A binder for this site on a GIY-YIG nuclease family protein from Bacillota has to deal with a chemically mixed surface. Acidic and basic side chains lie among hydrophobic ones, across strands, helices and a glycine-containing loop, and covering a charged or polar group costs energy unless it finds a partner. The binder was a nanobody (VHH), and each mutant was compared with the best design so far. All structures and outcomes here were computed predictions, not laboratory measurements.

Target sequence: MKFKVSFFEERFVDAIGAGIYSISLRTGQGEQLLYIGESVFVLVRCAAHLYEISKGNGYFGFTKDYLGREDITIVFRLIEVEQDKAERVSRETGYVKELEPKMQSGIKDRVKSVEDMISEMTYLLDQE

Starting nanobody sequence: EVQLVESGGGLVQAGGSLRLSCVASGIEFMKPLNAWYRQPPGNERDWVATIDVTVKDYADSVKGRFTVSRDNAKNTLYLQMNSLEPEDTATYYCWDDRYRIWGQGTLVTVSS

Residues are numbered sequentially along each chain, without an antibody numbering scheme. All mutations were in the binder, and target residues are identified as such.

D57→Y, in CDR2, gave a large loss in predicted affinity and was rejected. The aspartate had formed salt bridges with target R26 and R77, which a neutral tyrosine cannot do. The mutant had no reliable docked position, so the part played by the lost charge could only be inferred.

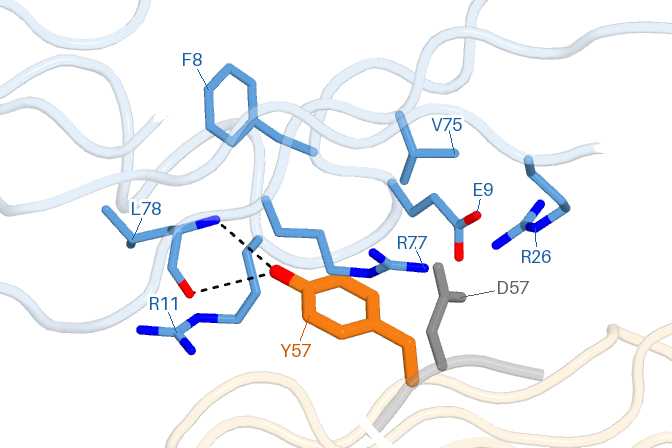
D57→Y near target R26, V75 and R77, with the old side chain gray, the new one orange and target residues blue. These views use one predicted model apiece and draw its polar contacts as dashes; the text counts only contacts that most of the models share.

With D97→L in CDR3, the binder's modelled hold loosened sharply, and the mutation was dropped. The aspartate had made a salt bridge with target K102 and a hydrogen bond to the backbone of target L33. Leucine lay against target Q32 and L33 but kept neither bond, suggesting that packing was a poor substitute for a carboxylate here.

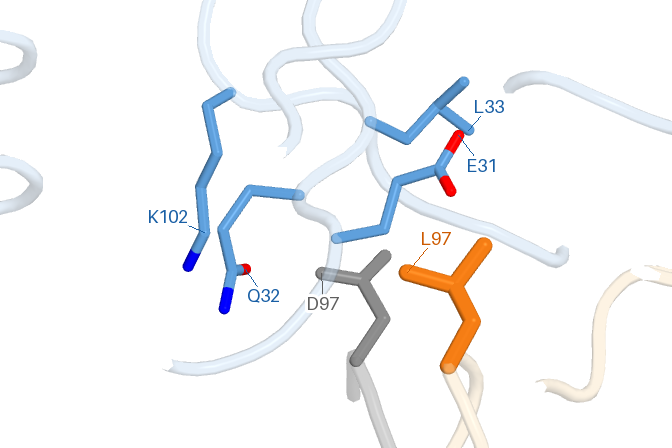
D97→L near target Q32, L33 and K102.

The predicted effect of P32→G, in CDR1, was favorable, and the mutation was carried forward. Both proline and glycine only grazed target L99, but binder D97 gained a backbone hydrogen bond with target K102, and binder R100 a hydrogen bond to target Q32. Removing the proline ring may have let the loops settle differently.

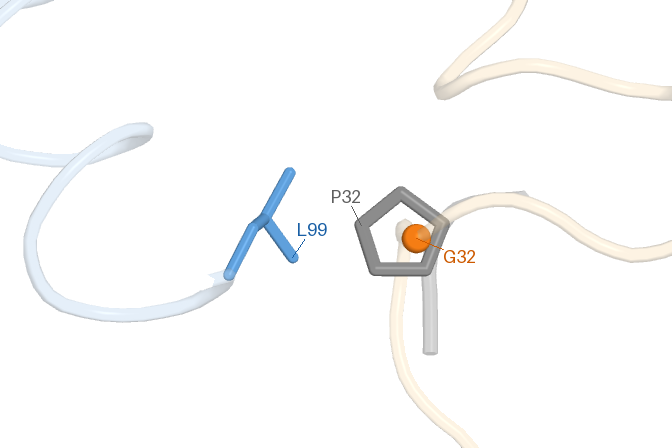
P32→G beside target L99.

In the model, G32→L appeared to leave the binder much worse at binding, so glycine stayed. Leucine made fuller contact with target L99, while the backbone hydrogen bond between binder D97 and target K102 disappeared. In this design, the new contact may have disturbed the neighboring CDR3.

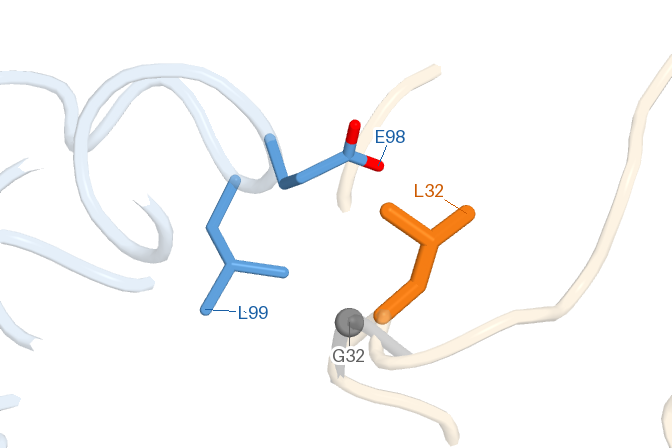
G32→L beside target E98 and L99.

Combining L33→M in CDR1 with V53→L in CDR2 sent predicted affinity far below that of the best design so far, and neither was kept. Methionine retained the contacts with target E31 and L33, and L53 added target L99 to the valine's partners, target I79 and Y95. However, binder V55 and D57 stopped packing against target R77, and D57 lost its salt bridge to target R26. The longer side chains may have displaced CDR2, though neither could be blamed individually.

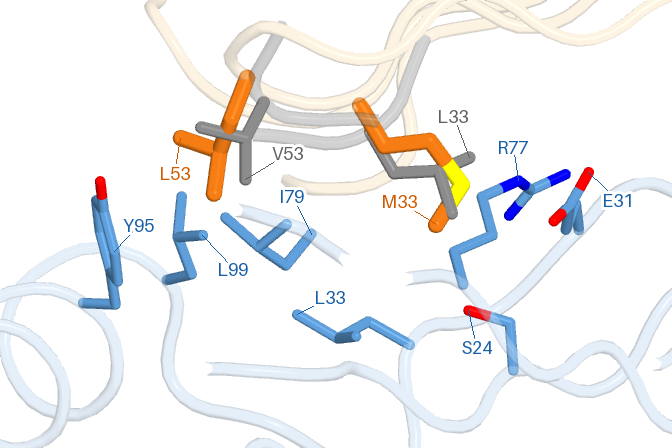
L33→M and V53→L among target E31, L33, I79, Y95 and L99.

R98→M, in CDR3, produced a large predicted loss and was discarded. The arginine had only brushed target E98, and the mutant could not be placed with confidence. So slight a contact did not explain the result.

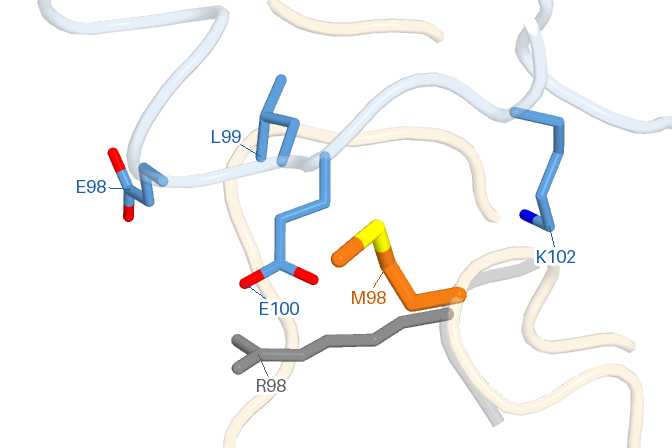
R98→M near target E98 and L99, with the mutant laid onto the earlier design's pose.

With L33→H, the hold on the target was expected to loosen, and leucine was retained. Histidine touched the same target E31 and L33 and added a hydrogen bond to target S24. That bond may not have repaid the cost of burying a polar ring against the target leucine.

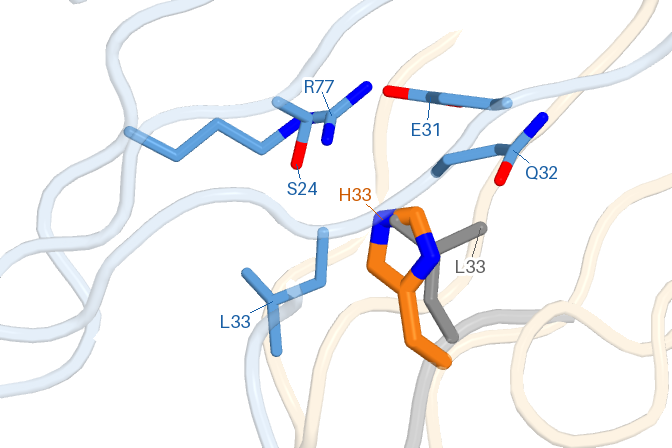
L33→H near target S24, E31 and L33.

The computed effect of R98→S was strongly unfavorable, so it was not adopted. The binder shifted, and in place of the arginine's light contact with target E98, serine hydrogen-bonded to target R45 and rested against target Y59. Binder D52 lost its bonds to target S22 and R77, and the two chains' L33 residues separated. R98 may have helped orient the binder through its charge or its effect on CDR3 shape.

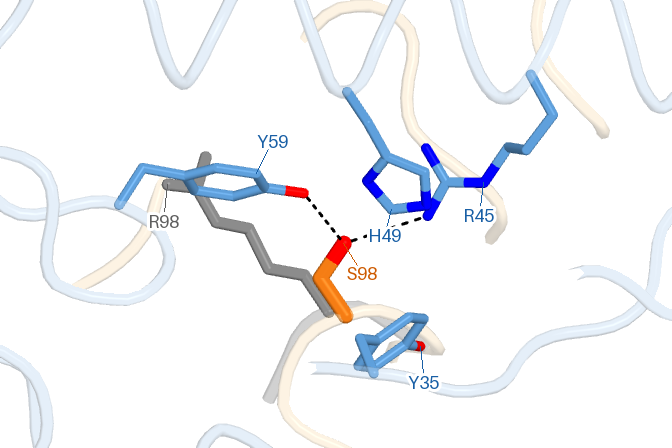
R98→S near target R45 and Y59, with the old binder laid onto the new pose.

W95→S, in CDR3, appeared in the model to leave a much weaker binder and was rejected. Tryptophan had covered target G30, E31 and Q32 and hydrogen-bonded to the backbone of target E31, whereas serine made no lasting contact. Binder D97 also lost its bonds to target L33 and K102, suggesting that the large ring supported its neighbor as well.

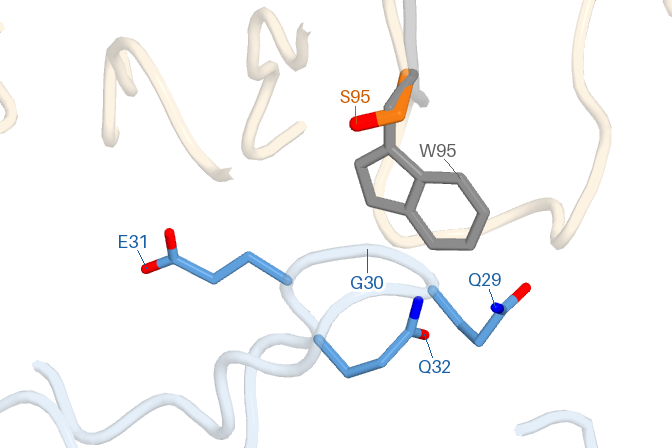
W95→S beside target G30, E31 and Q32.

The predicted affinity of R100→M, in CDR3, rose above that of the best design so far, and the mutation was kept. Arginine had hydrogen-bonded to target Q32 and contacted target K102, Y123, L124 and Q127. Methionine touched only target K102, Y123 and L124. With contacts lost, the gain may have come from removing a positive charge beside the target lysine.

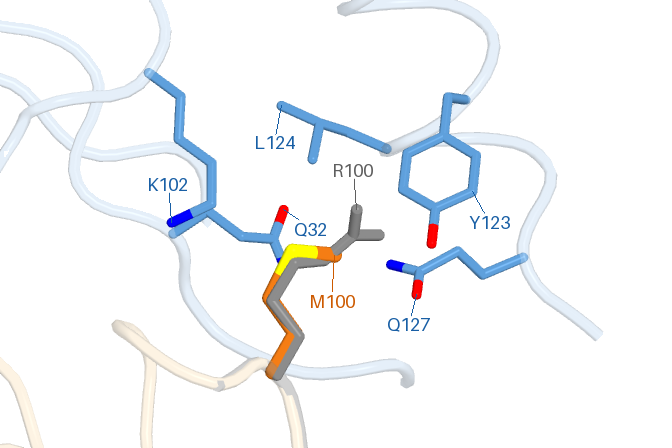
R100→M among target Q32, K102, Y123, L124 and Q127.

D52→L with T54→D, both in CDR2, gave a predicted gain, and both were carried forward. Position 52 exchanged a hydrogen bond to target S22 and a salt bridge to target R77 for hydrophobic contact with target L33. T54 had skimmed target I79, while D54 had no consistent partner. Pairing two leucines was a plausible benefit, but this mutant could not separate the two changes.

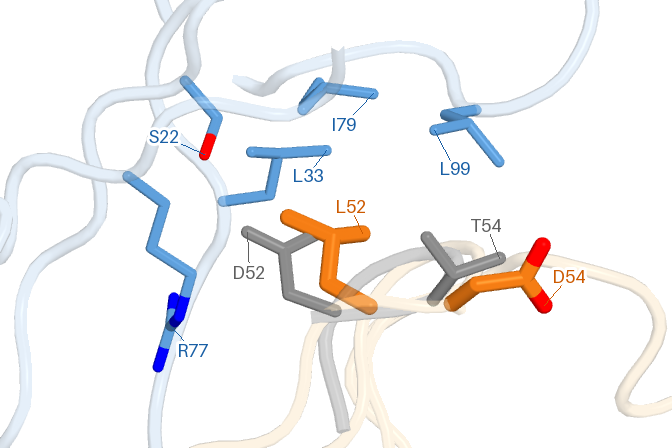
D52→L and T54→D near target S22, L33, R77 and I79.

When D57→Y was introduced into this updated design, the modelled hold stayed about the same, and aspartate was retained. By now D57 bridged only to target R77. Tyrosine gave up that bridge but lay against target E9, V75 and R77 and hydrogen-bonded to the backbone of target F76, which may have compensated. The cost of this mutation evidently depended on the rest of the binder.

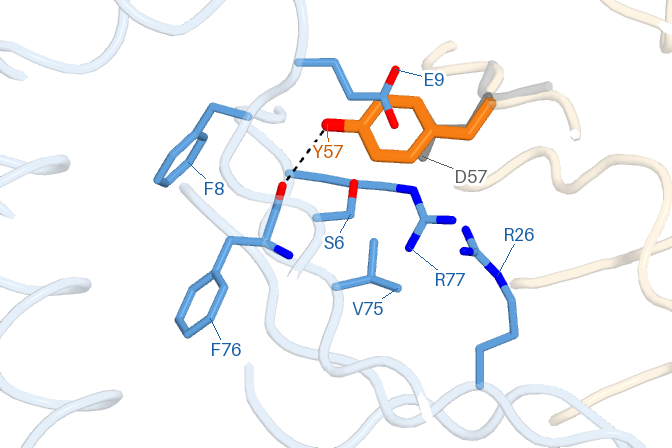
D57→Y among target E9, V75, F76 and R77.

The joint effect of T50→Q in CDR2 and W95→T was predicted to be highly unfavorable, and both were dropped. T50 had hydrogen-bonded to the side chain of target E31, and W95 to its backbone. No dependable complex emerged. Losing the tryptophan could have been enough, judging from W95→S, so the effect of glutamine remained unknown.

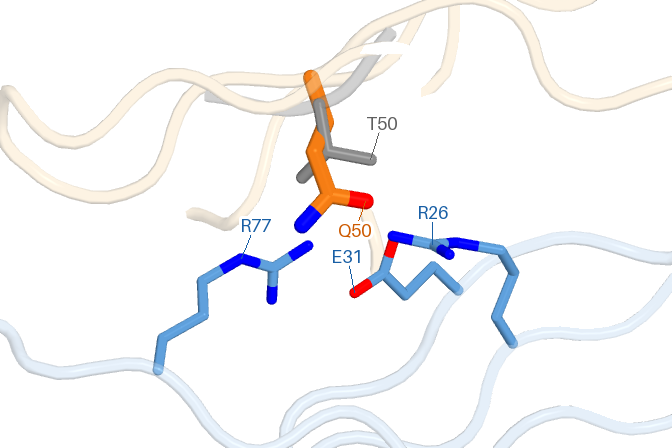
T50→Q near target R26, E31 and R77, with the mutant laid onto the earlier design's pose.

In the model, D57→E left binding no better or worse, and it was not adopted. The longer glutamate kept the salt bridge to target R77 and reached target R26, but it also approached the like charge of target E31. Attraction and repulsion may have cancelled.

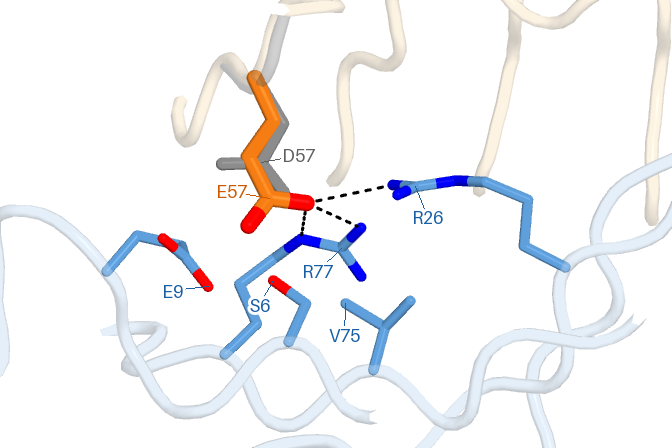
D57→E near target R26, V75 and R77.

The predicted affinity of M100→A stayed level with that of the best design so far, and methionine remained. It had rested against target Q32 and K102 in this design, while alanine made no persistent contact. This suggested that the earlier gain owed more to removing arginine than to methionine's packing.

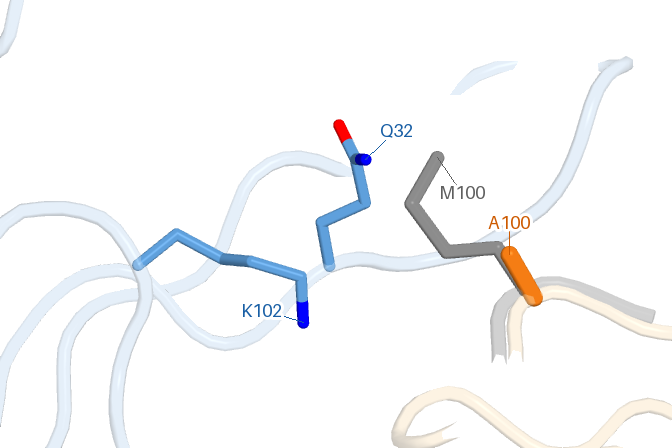
M100→A beside target Q32 and K102.

G32→W with W95→I gave a large predicted loss, and neither was kept. W32 pressed against target L99, which glycine had scarcely reached, but I95 only grazed target Q29 and G30 and lacked the hydrogen bond to target E31. Binder Y37 lost its hydrogen bond to target E31, and binder D97 lost those to target L33 and K102. The damage resembled that of W95→S, although W32 could have contributed.

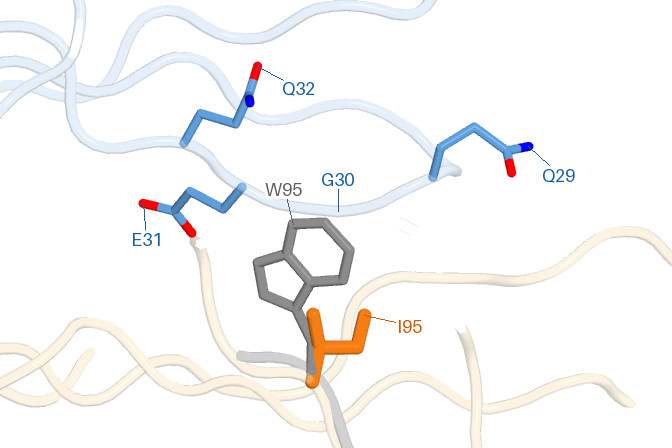
W95→I beside target Q29, G30, E31 and Q32.

With the reversion L52→D, the binder's hold was predicted to loosen, so leucine stayed. Aspartate gave up the contact with target L33 and recovered its bonds to target S22 and R77. Because binder D54 was unchanged, this comparison isolated a preference for leucine at position 52. The polar bonds may not have offset the cost of stripping water from the carboxylate.

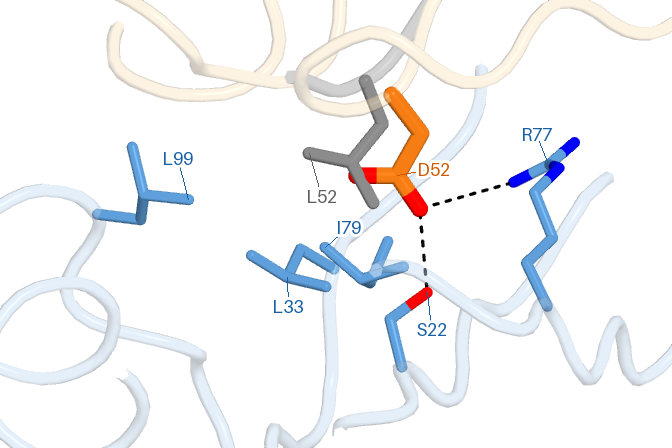
L52→D near target S22, L33 and R77.

The computed effect of G32→D was neutral, and glycine was retained. Like glycine, aspartate hardly met target L99. Binder R98 gained contact with target L99 while binder L52 lost contact with target L33, with no clear net consequence.

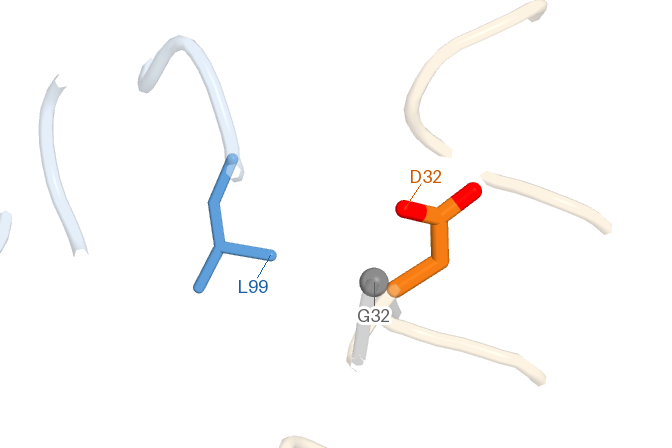
G32→D beside target L99.

Tested on this later design, G32→L appeared to leave modelled binding about the same and was not kept. Leucine now only skimmed target E98 and L99, and binder R98 gained a hydrogen bond to the backbone of target E98. Binder D97 kept its backbone bond with target K102 this time, which may explain why the earlier penalty did not recur.

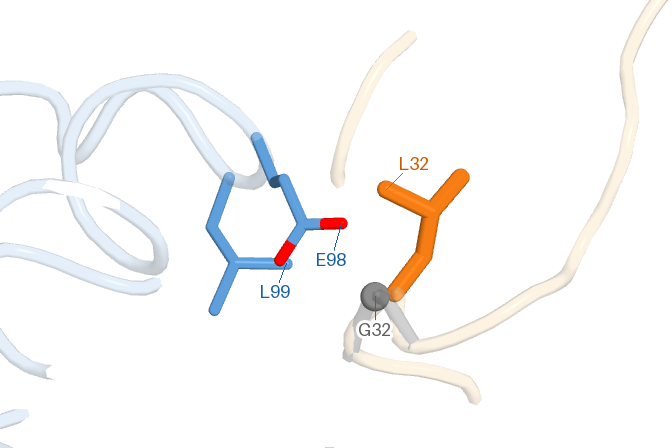
G32→L beside target E98 and L99.

The best design overall carried P32→G, D52→L, T54→D and R100→M. It was predicted to bind far better than the starting nanobody, and its interface was modelled with confidence.

Final nanobody sequence: EVQLVESGGGLVQAGGSLRLSCVASGIEFMKGLNAWYRQPPGNERDWVATILVDVKDYADSVKGRFTVSRDNAKNTLYLQMNSLEPEDTATYYCWDDRYMIWGQGTLVTVSS

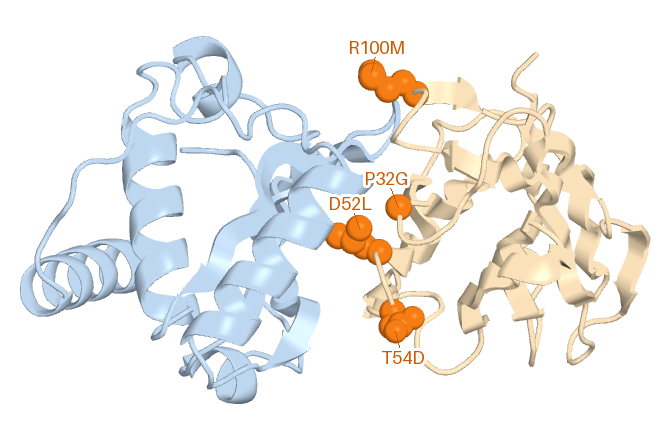
The final complex, with the target pale blue, the binder pale orange and side chains that differ from the start shown as orange spheres.

The predictions favored a binder that gripped the target stretch from T27 to L33. Binder W95 supplied a large ring and a hydrogen bond to the target backbone, and D97 supplied a carboxylate for target K102. Hydrophobic leucines at binder positions 33 and 52, both against target L33, outperformed the polar replacements tried, even though those made more hydrogen bonds. Framework Y37, W47 and W102 and CDR2 residues T50, V53 and V55 also lined the interface, but none was tested alone.

Elsewhere, the predictions favored keeping arginine at binder position 98 despite its sparse contacts, and an uncharged residue at position 100. Glycine was the safest choice at position 32, while leucine there and tyrosine at position 57 were tolerated only in the later design. An acidic residue at position 57 remained a sound partner for target R77. The changes to avoid were shrinking W95, removing the charge of D97 or R98, making position 33 or 52 polar, and keeping arginine at position 100 beside target K102.